# Nanobody replacements at a surface of ribonuclease VapC

The nanobody covers a surface of Rhodospirillales ribonuclease VapC formed by the amino terminus, neighboring strands and loops, and adjoining helices. Hydrophobic side chains lie here beside an aspartate and an arginine. All structures are predicted, and every outcome comes from comparing computed interfaces rather than from measurement.

Target sequence: MSARIVDASVAVRWFFPEPGREEALGILRSASFLAAPDLIVPEVCNVAWKKVRLGQARPDQAMDISRRLRGFFADLAPSPTIAPRAVEIALEIGHPVYDCFYVALAEQRSLPLTTADRRLAARLAGTAYKGLVQPLGCQPLG

Starting nanobody: QVQLQESGGGLVQAGGSLRLSCAASGSTSGIKIMGWYRQAPGKQREFVAISGGSKIGYAGSVKGRFTISRDNAKNTVYLQMNSLEPEDTAVYYCNVERGATAYWGQGTQVTVSA

Computed backbone of the complex, before any changes:
């Protein structure tokens, strides 16, 4: 599958040495159409800022991320347009709404959502949305 | 609102080719994402191909055999289907997105005989 939705947990791994980084970089090499809600930008930037505050990254790394992140995506879908469905999903499954924006976009496009967040993947496994999520490192051949 | 008109489906023997077209009309400004989906009898609708800006994505089962293209001046998306297999038999749907709203065509039947 050369088209997919990714969340901030995957995108963070493009820039930082987190477990699963090689799998996340593999998505950049294999996928020619990446999309996300536009909220991924402030989300990843905030992770970068926190890493600088904790001494785990340099300020210039955070600035670099802010300039480069959008260029990985074919589409950054406007979050306000996703919000009504994201809220419905969050209420249905009892889960924080930020993650549900990614689920809603994946649903709308019938594309897999790849995530490195094991808690999100586990939450979705017991719901109608389980078929949309592909945990990082569990990609089908095709 | 956006209206979609699909064409190009039909019956073809395995190994053959078809070209699907989908023309968008109505309130078409702001359409960025155009794509193709398909649904075989008794199965869920599945992703086939998607185009947004200069980026294109394919389902693994069709990569190398199908090509999506678009003519932005005509608000038309195409699907060139080569090396067709019986497993490609389905109703093919055009999809476009304008803002939060996804619009769907009525579908065009593609039948690939052995």
């Amino acid at each position: 599958m050369s088209a997919r939705i990714v969340d901030a947990s995957v995108a963070v791994r493009w820039f930082f040495p987190e477990p699963g980084r090689e799998e996340a970089l593999g998505i950049l090499r294999s996928a020619s159409f990446l999309a996300a809600p536009d909220l991924i930008v402030p989300e990843v930037c905030n992770v970068a800022w926190k890493k600088v505050r904790l001494g785990q990254a340099r300020p210039d790394q955070a600035m670099d991320i802010s300039r480069r992140l959008r260029g990985f995506f074919a589409d950054l879908a406007p979050s306000p347009t996703i919000a009504p469905r994201a809220v419905e999903i969050a209420l249905e499954i009892g889960h924080p709404v930020y993650d549900c924006f990614y689920v809603a976009l994946a649903e709308q496009r019938s594309l897999p959502l790849t995530t490195a967040d094991r808690r999100l993947a586990a939450r979705l496994a017991g719901t109608a949305y389980k078929g949309l999520v592909q945990p990082l490192g569990c990609q089908p051949l095709g | 609102q956006v209206q979609l008109q699909e064409s190009g489906g039909g019956l073809v023997q395995a190994g053959g080719s078809l070209r699907l077209s989908c023309a968008a009309s109505g309130s078409t400004s702001g359409i960025k994402i155009m794509g193709w989906y398909r649904q075989a009898p008794g199965k869920q609708r599945e992703f086939v191909a998607i185009s947004g800006g200069s980026k294109i994505g394919y389902a693994g089962s069709v990569k190398g055999r199908f090509t999506i293209s678009r003519d932005n001046a005509k608000n038309t998306v195409y699907l060139q289907m080569n090396s067709l297999e019986p497993e490609d038999t389905a109703v093919y749907y055009c999809n476009v997105e304008r803002g939060a709203t996804a619009y769907w065509g009525q579908g065009t039947q593609v039948t690939v005989s052995a």

Numbering is sequential along each chain rather than by an antibody scheme, and residues belong to the binder unless assigned to the target. Each mutant is built from and compared with the reference, the best design so far, initially the starting nanobody.

## Isoleucine 56 to tryptophan, tyrosine 58 to asparagine

In CDR2, the backbones of Ile56 and Tyr58 hydrogen-bond to target Ser32 and Ser2, respectively. The predicted change in binding is a large decrease. The mutant cannot be placed reliably, so its contacts are unknown.

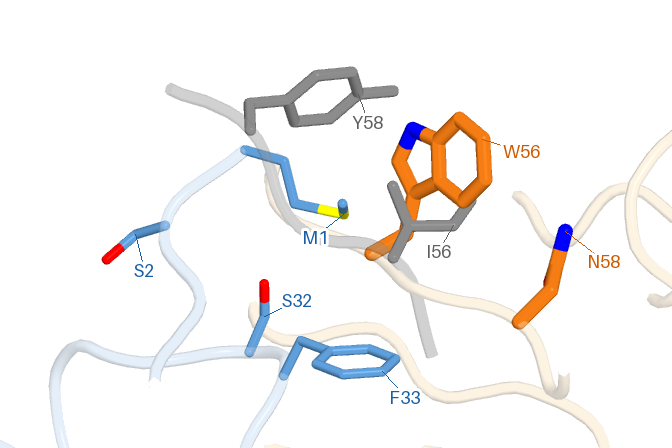
Isoleucine 56 to tryptophan and tyrosine 58 to asparagine, with old side chains gray, new ones orange, and target Met1, Ser2, Ser32 and Phe33 blue. The close-ups each come from a single predicted structure, whose polar contacts are dashed; a bond that most other predictions lack is treated as absent in the text.

## Lysine 55 to arginine, alanine 100 to serine

Lys55 in CDR2 rests against target Phe33 and Ala74, and Ala100 in CDR3 against target Thr81. The pair is computed to be strongly unfavorable. No dependable pose emerges; charge is conserved, so altered shape or polarity may be responsible.

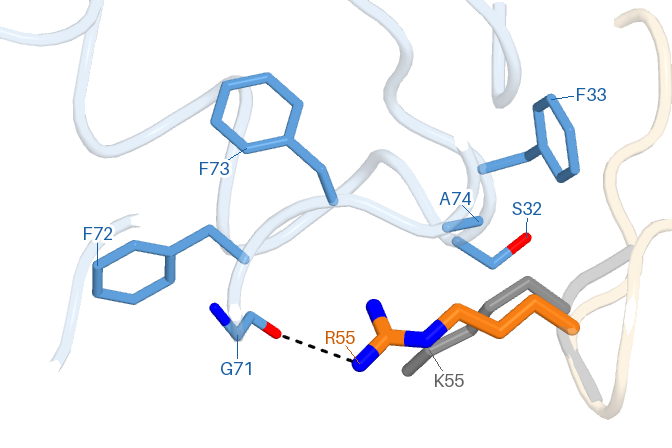
Lysine 55 to arginine, with target Ser32, Phe33 and Ala74.

## Glycine 57 to alanine, tyrosine 58 to leucine

Gly57 grazes target Ser2, Ala3, Ser32 and Phe33, while Tyr58 pairs with the backbone of target Ser2. The modelled hold loosens sharply. The pose is uncertain, but an added methyl group might crowd that pairing.

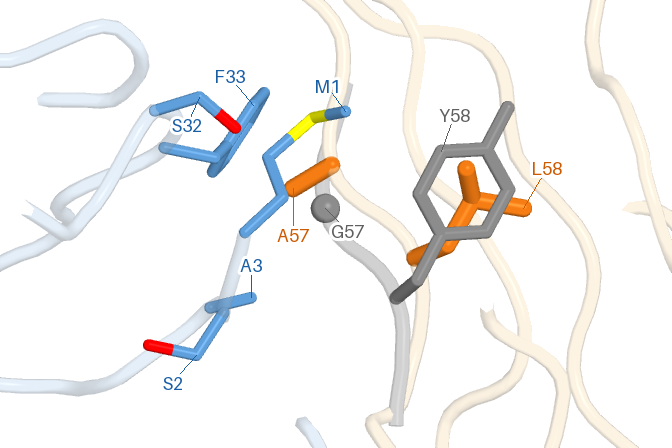
Glycine 57 to alanine and tyrosine 58 to leucine, with target Ser2, Ala3 and Phe33.

## Isoleucine 50 to proline, lysine 55 to tyrosine

Both original CDR2 residues lie against target Phe33. The prediction is a much worse binder. No trustworthy complex results, possibly because proline, lacking an amide hydrogen, disturbs the binder's strand.

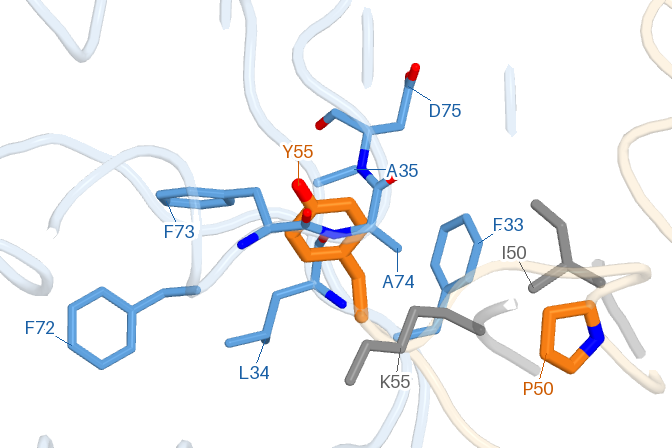
Isoleucine 50 to proline and lysine 55 to tyrosine, overlaid on the reference pose with target Phe33 and Ala74.

## Glutamate 97 to glycine, glycine 99 to arginine

In CDR3, Glu97 forms a salt bridge with target Arg109, while Gly99 has no lasting contact. Expected binding is far weaker than for the reference. Contacts are unresolved, but removing an acid and adding a base could repel the target arginine.

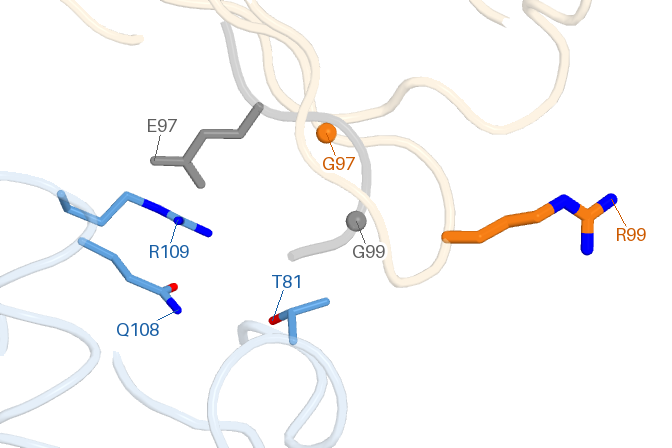
Glutamate 97 to glycine and glycine 99 to arginine, with target Thr81, Gln108 and Arg109.

## Lysine 32 to histidine, glutamate 97 to tryptophan

Lys32 in CDR1 brushes target Ala74 and Asp75, and Glu97 pairs with target Arg109. Computed binding decreases steeply. The mutant has no reliable placement; a bulky indole may fit poorly where the carboxylate sits.

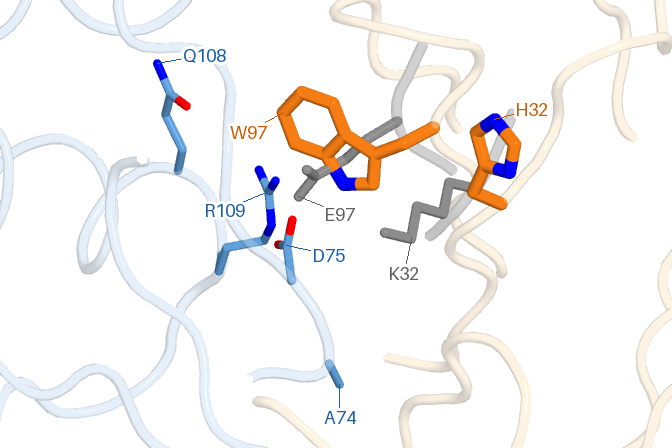
Lysine 32 to histidine and glutamate 97 to tryptophan, with target Asp75 and Arg109.

## Serine 51 to tyrosine, glutamate 97 to serine

Ser51 in CDR2 skims target Phe33, and Glu97 supplies the salt bridge. The pair has essentially no predicted effect, and the reference stays. Tyr51 remains marginal and Ser97 scarcely reaches target Arg109, but the Gly99 backbone gains a hydrogen bond to that arginine, perhaps compensating.

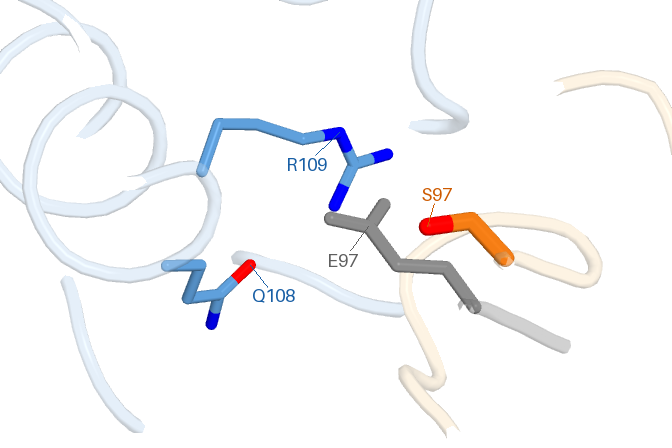
Glutamate 97 to serine, with target Gln108 and Arg109.

## Glycine 57 to arginine, tyrosine 58 to arginine

The original residues run alongside target Ser2, to which Tyr58 bonds. The predicted grip loosens greatly. No clear pose appears, and two long cationic side chains may be hard to accommodate where the backbones meet.

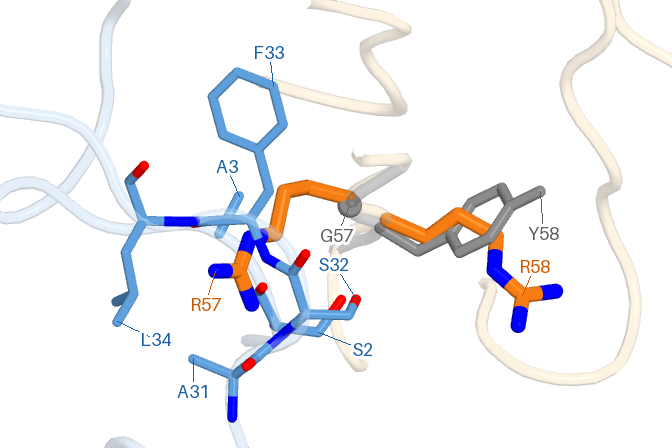
Glycine 57 to arginine and tyrosine 58 to arginine, overlaid on the reference pose with target Ser2 and Phe33.

## Isoleucine 50 to tyrosine, tyrosine 58 to leucine

Ile50 contacts target Phe33, and Tyr58 bonds to target Ser2. This mutant is modelled as a far worse binder. Its placement is doubtful; a larger ring at position 50 could crowd the target phenylalanine, though losing Tyr58 might suffice.

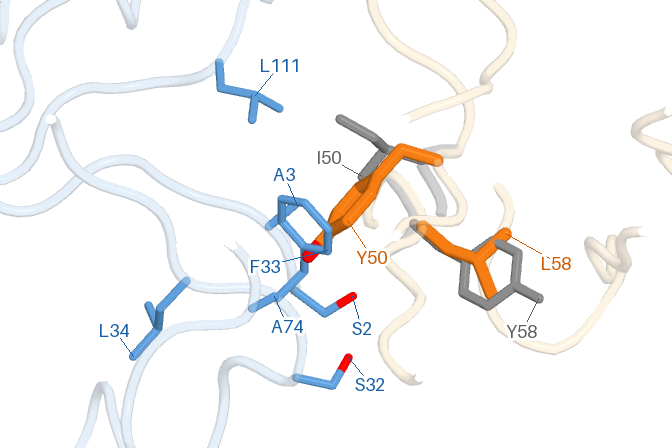
Isoleucine 50 to tyrosine and tyrosine 58 to leucine, overlaid on the reference pose with target Ser2 and Phe33.

## Isoleucine 56 to tyrosine, tyrosine 58 to serine

The original residues bond through their backbones to target Ser32 and Ser2. Predicted binding is much weaker than for the reference. No credible pose remains, suggesting that side chains matter here even though the bonds use the main chain.

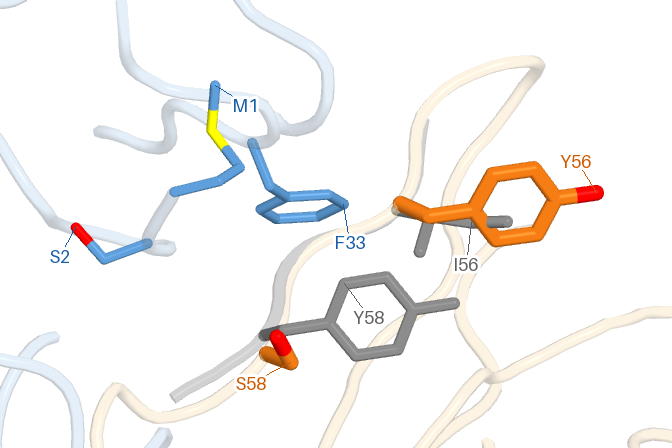
Isoleucine 56 to tyrosine and tyrosine 58 to serine, with target Met1, Ser2 and Phe33.

## Lysine 55 to proline, tyrosine 58 to phenylalanine

Lys55 leans on target Phe33 and Ala74, and Tyr58 pairs with target Ser2. The computed change is a large decrease in binding. Contacts cannot be assigned; since phenylalanine keeps the ring, proline's backbone constraint is a plausible cause.

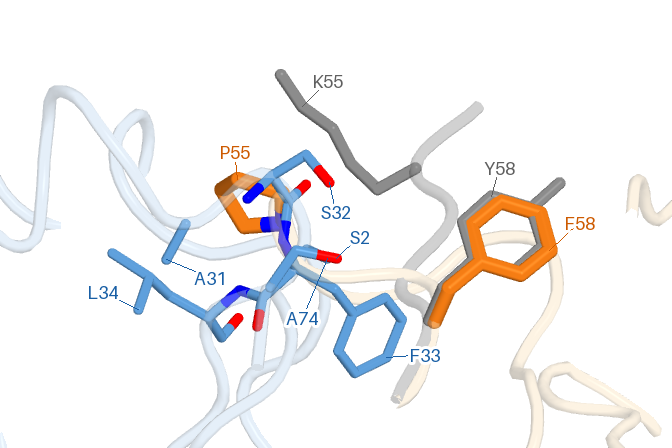
Lysine 55 to proline and tyrosine 58 to phenylalanine, overlaid on the reference pose with target Ser2, Phe33 and Ala74.

## Isoleucine 33 to lysine, serine 51 to leucine

Ile33 in CDR1 sits against target Phe33 and Asp75, while Ser51 only grazes that phenylalanine. The replacements are predicted to be highly unfavorable. The pose is unresolved, and flexible, charged lysine may substitute poorly for a compact hydrophobic group.

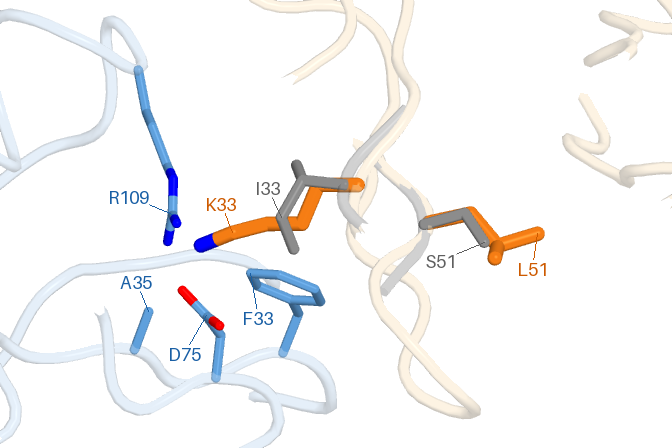
Isoleucine 33 to lysine and serine 51 to leucine, overlaid on the reference pose with target Phe33 and Asp75.

## Serine 29 to phenylalanine, isoleucine 56 to threonine

Ser29 in CDR1 has no persistent contact, and the Ile56 backbone bonds to target Ser32. The modelled hold tightens greatly, and both replacements enter the reference. Phe29 makes no steady contact, Thr56 keeps the bond, and Ile33 loses its packing against target Phe33. These contacts do not explain the gain.

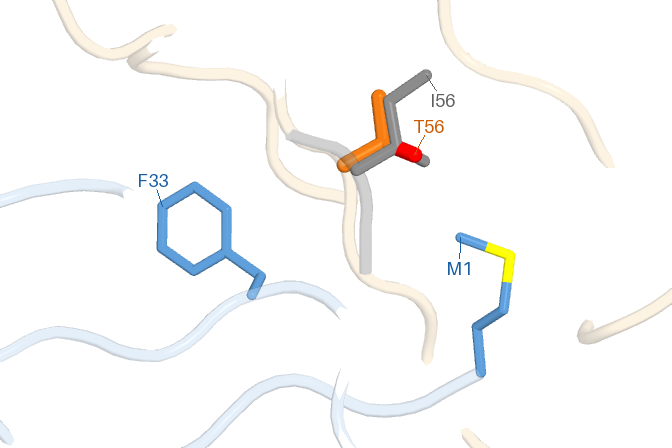
Isoleucine 56 to threonine, with target Met1 and Phe33.

## Lysine 32 to arginine, threonine 101 to serine

In this reference, neither Lys32 nor CDR3 residue Thr101 consistently touches the target. The prediction is a better binder, and both replacements are kept. Arg32 forms a salt bridge with target Asp75 and lies against target Pro78, while Ser101 stays unengaged. The arginine's contacts probably outweigh its closeness to positively charged target Arg109, although its effect is not isolated.

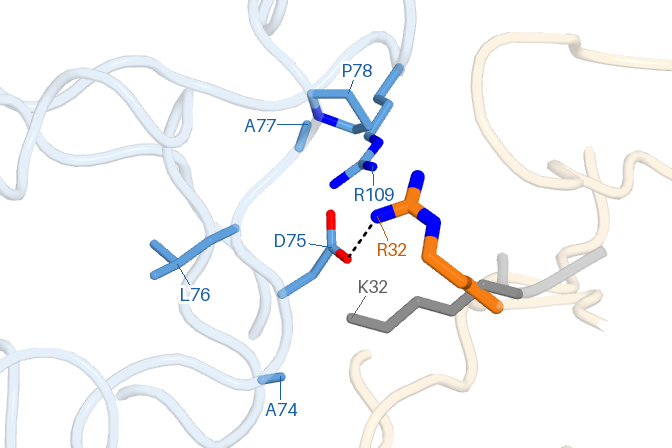
Lysine 32 to arginine, with target Asp75, Pro78 and Arg109.

## Serine 54 to glycine, alanine 100 to glycine

Ser54 in CDR2 lacks a stable contact, and Ala100 rests on target Thr81. Expected binding is stronger than for the reference, and both glycines carry forward. Gly54 remains unengaged, while Gly100 trades packing for a backbone hydrogen bond to target Gln108. Added flexibility may permit this bond, though either replacement could contribute.

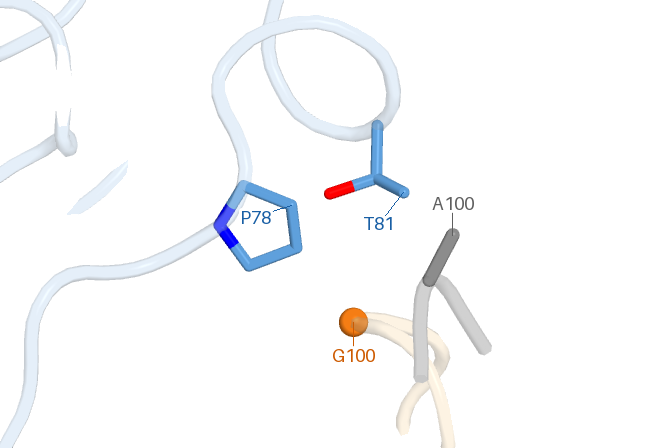
Alanine 100 to glycine, with target Pro78 and Thr81.

## Glycine 54 to serine, threonine 56 to isoleucine

Gly54 has no regular partner, and the Thr56 backbone bonds to target Ser32. Predicted binding decreases sharply, so the reference stands. Contacts at both positions are unchanged, but Glu97 now lies near target Asp75, a possible repulsion. Large shifts accompany the exchange at position 56 in both directions, suggesting that threonine matters, although it is never tested alone.

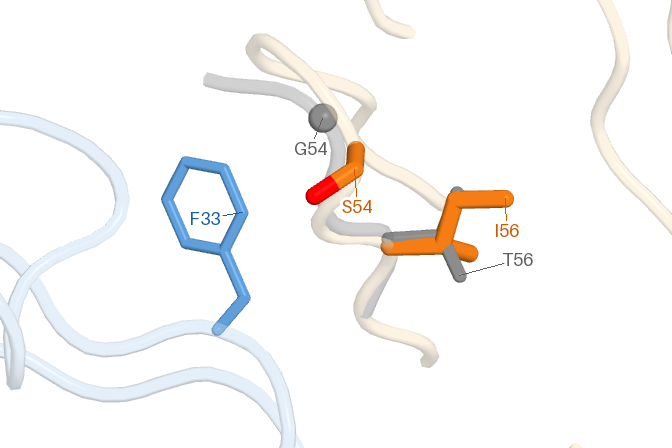
Glycine 54 to serine and threonine 56 to isoleucine, with target Phe33.

## The resulting design

The best design carries Phe29, Arg32, Gly54, Thr56, Gly100 and Ser101. Its interface is confidently modelled, and its predicted binding far exceeds that of the starting nanobody.

Final sequence: QVQLQESGGGLVQAGGSLRLSCAASGSTFGIRIMGWYRQAPGKQREFVAISGGGKTGYAGSVKGRFTISRDNAKNTVYLQMNSLEPEDTAVYYCNVERGGSAYWGQGTQVTVSA

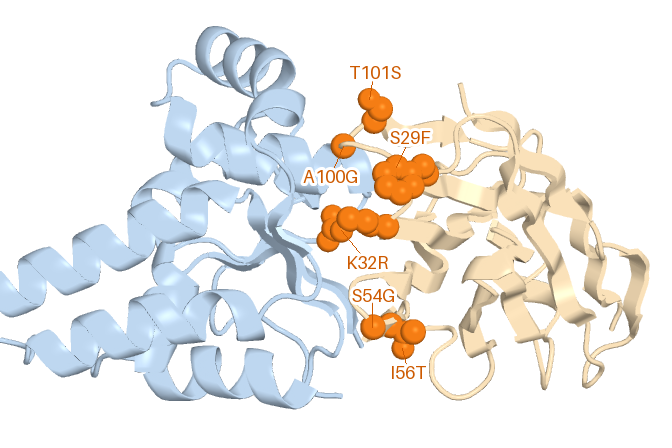
The final complex, with the target pale blue, the binder pale orange, and side chains differing from the start as orange spheres.

## What the target asks of a binder

The predictions favor a hydrophobic center: Ile33 and Ile50 against target Phe33, both in contact in the final model, and framework Phe47 against target Ala3 and Leu111. Alongside, Lys55 meets target Ala74, and the backbones of Thr56 and Tyr58 bond to target Ser32 and Ser2. Small, polar threonine appears preferable at position 56.

At the charged edge, they favor Arg32 opposite target Asp75, aromatic framework Tyr37 against target Arg109, and flexible Gly100 bonding to target Gln108. Acidic Glu97 engages target Gln108 and Arg109, though serine is tolerated in one mutant that gains another bond.

The predictions disfavor every mutant that replaces Tyr58, Gly57, Lys55, Ile50 or Ile33, including those with CDR2 prolines. Because replacements come in pairs, these are cautions rather than established requirements of single residues.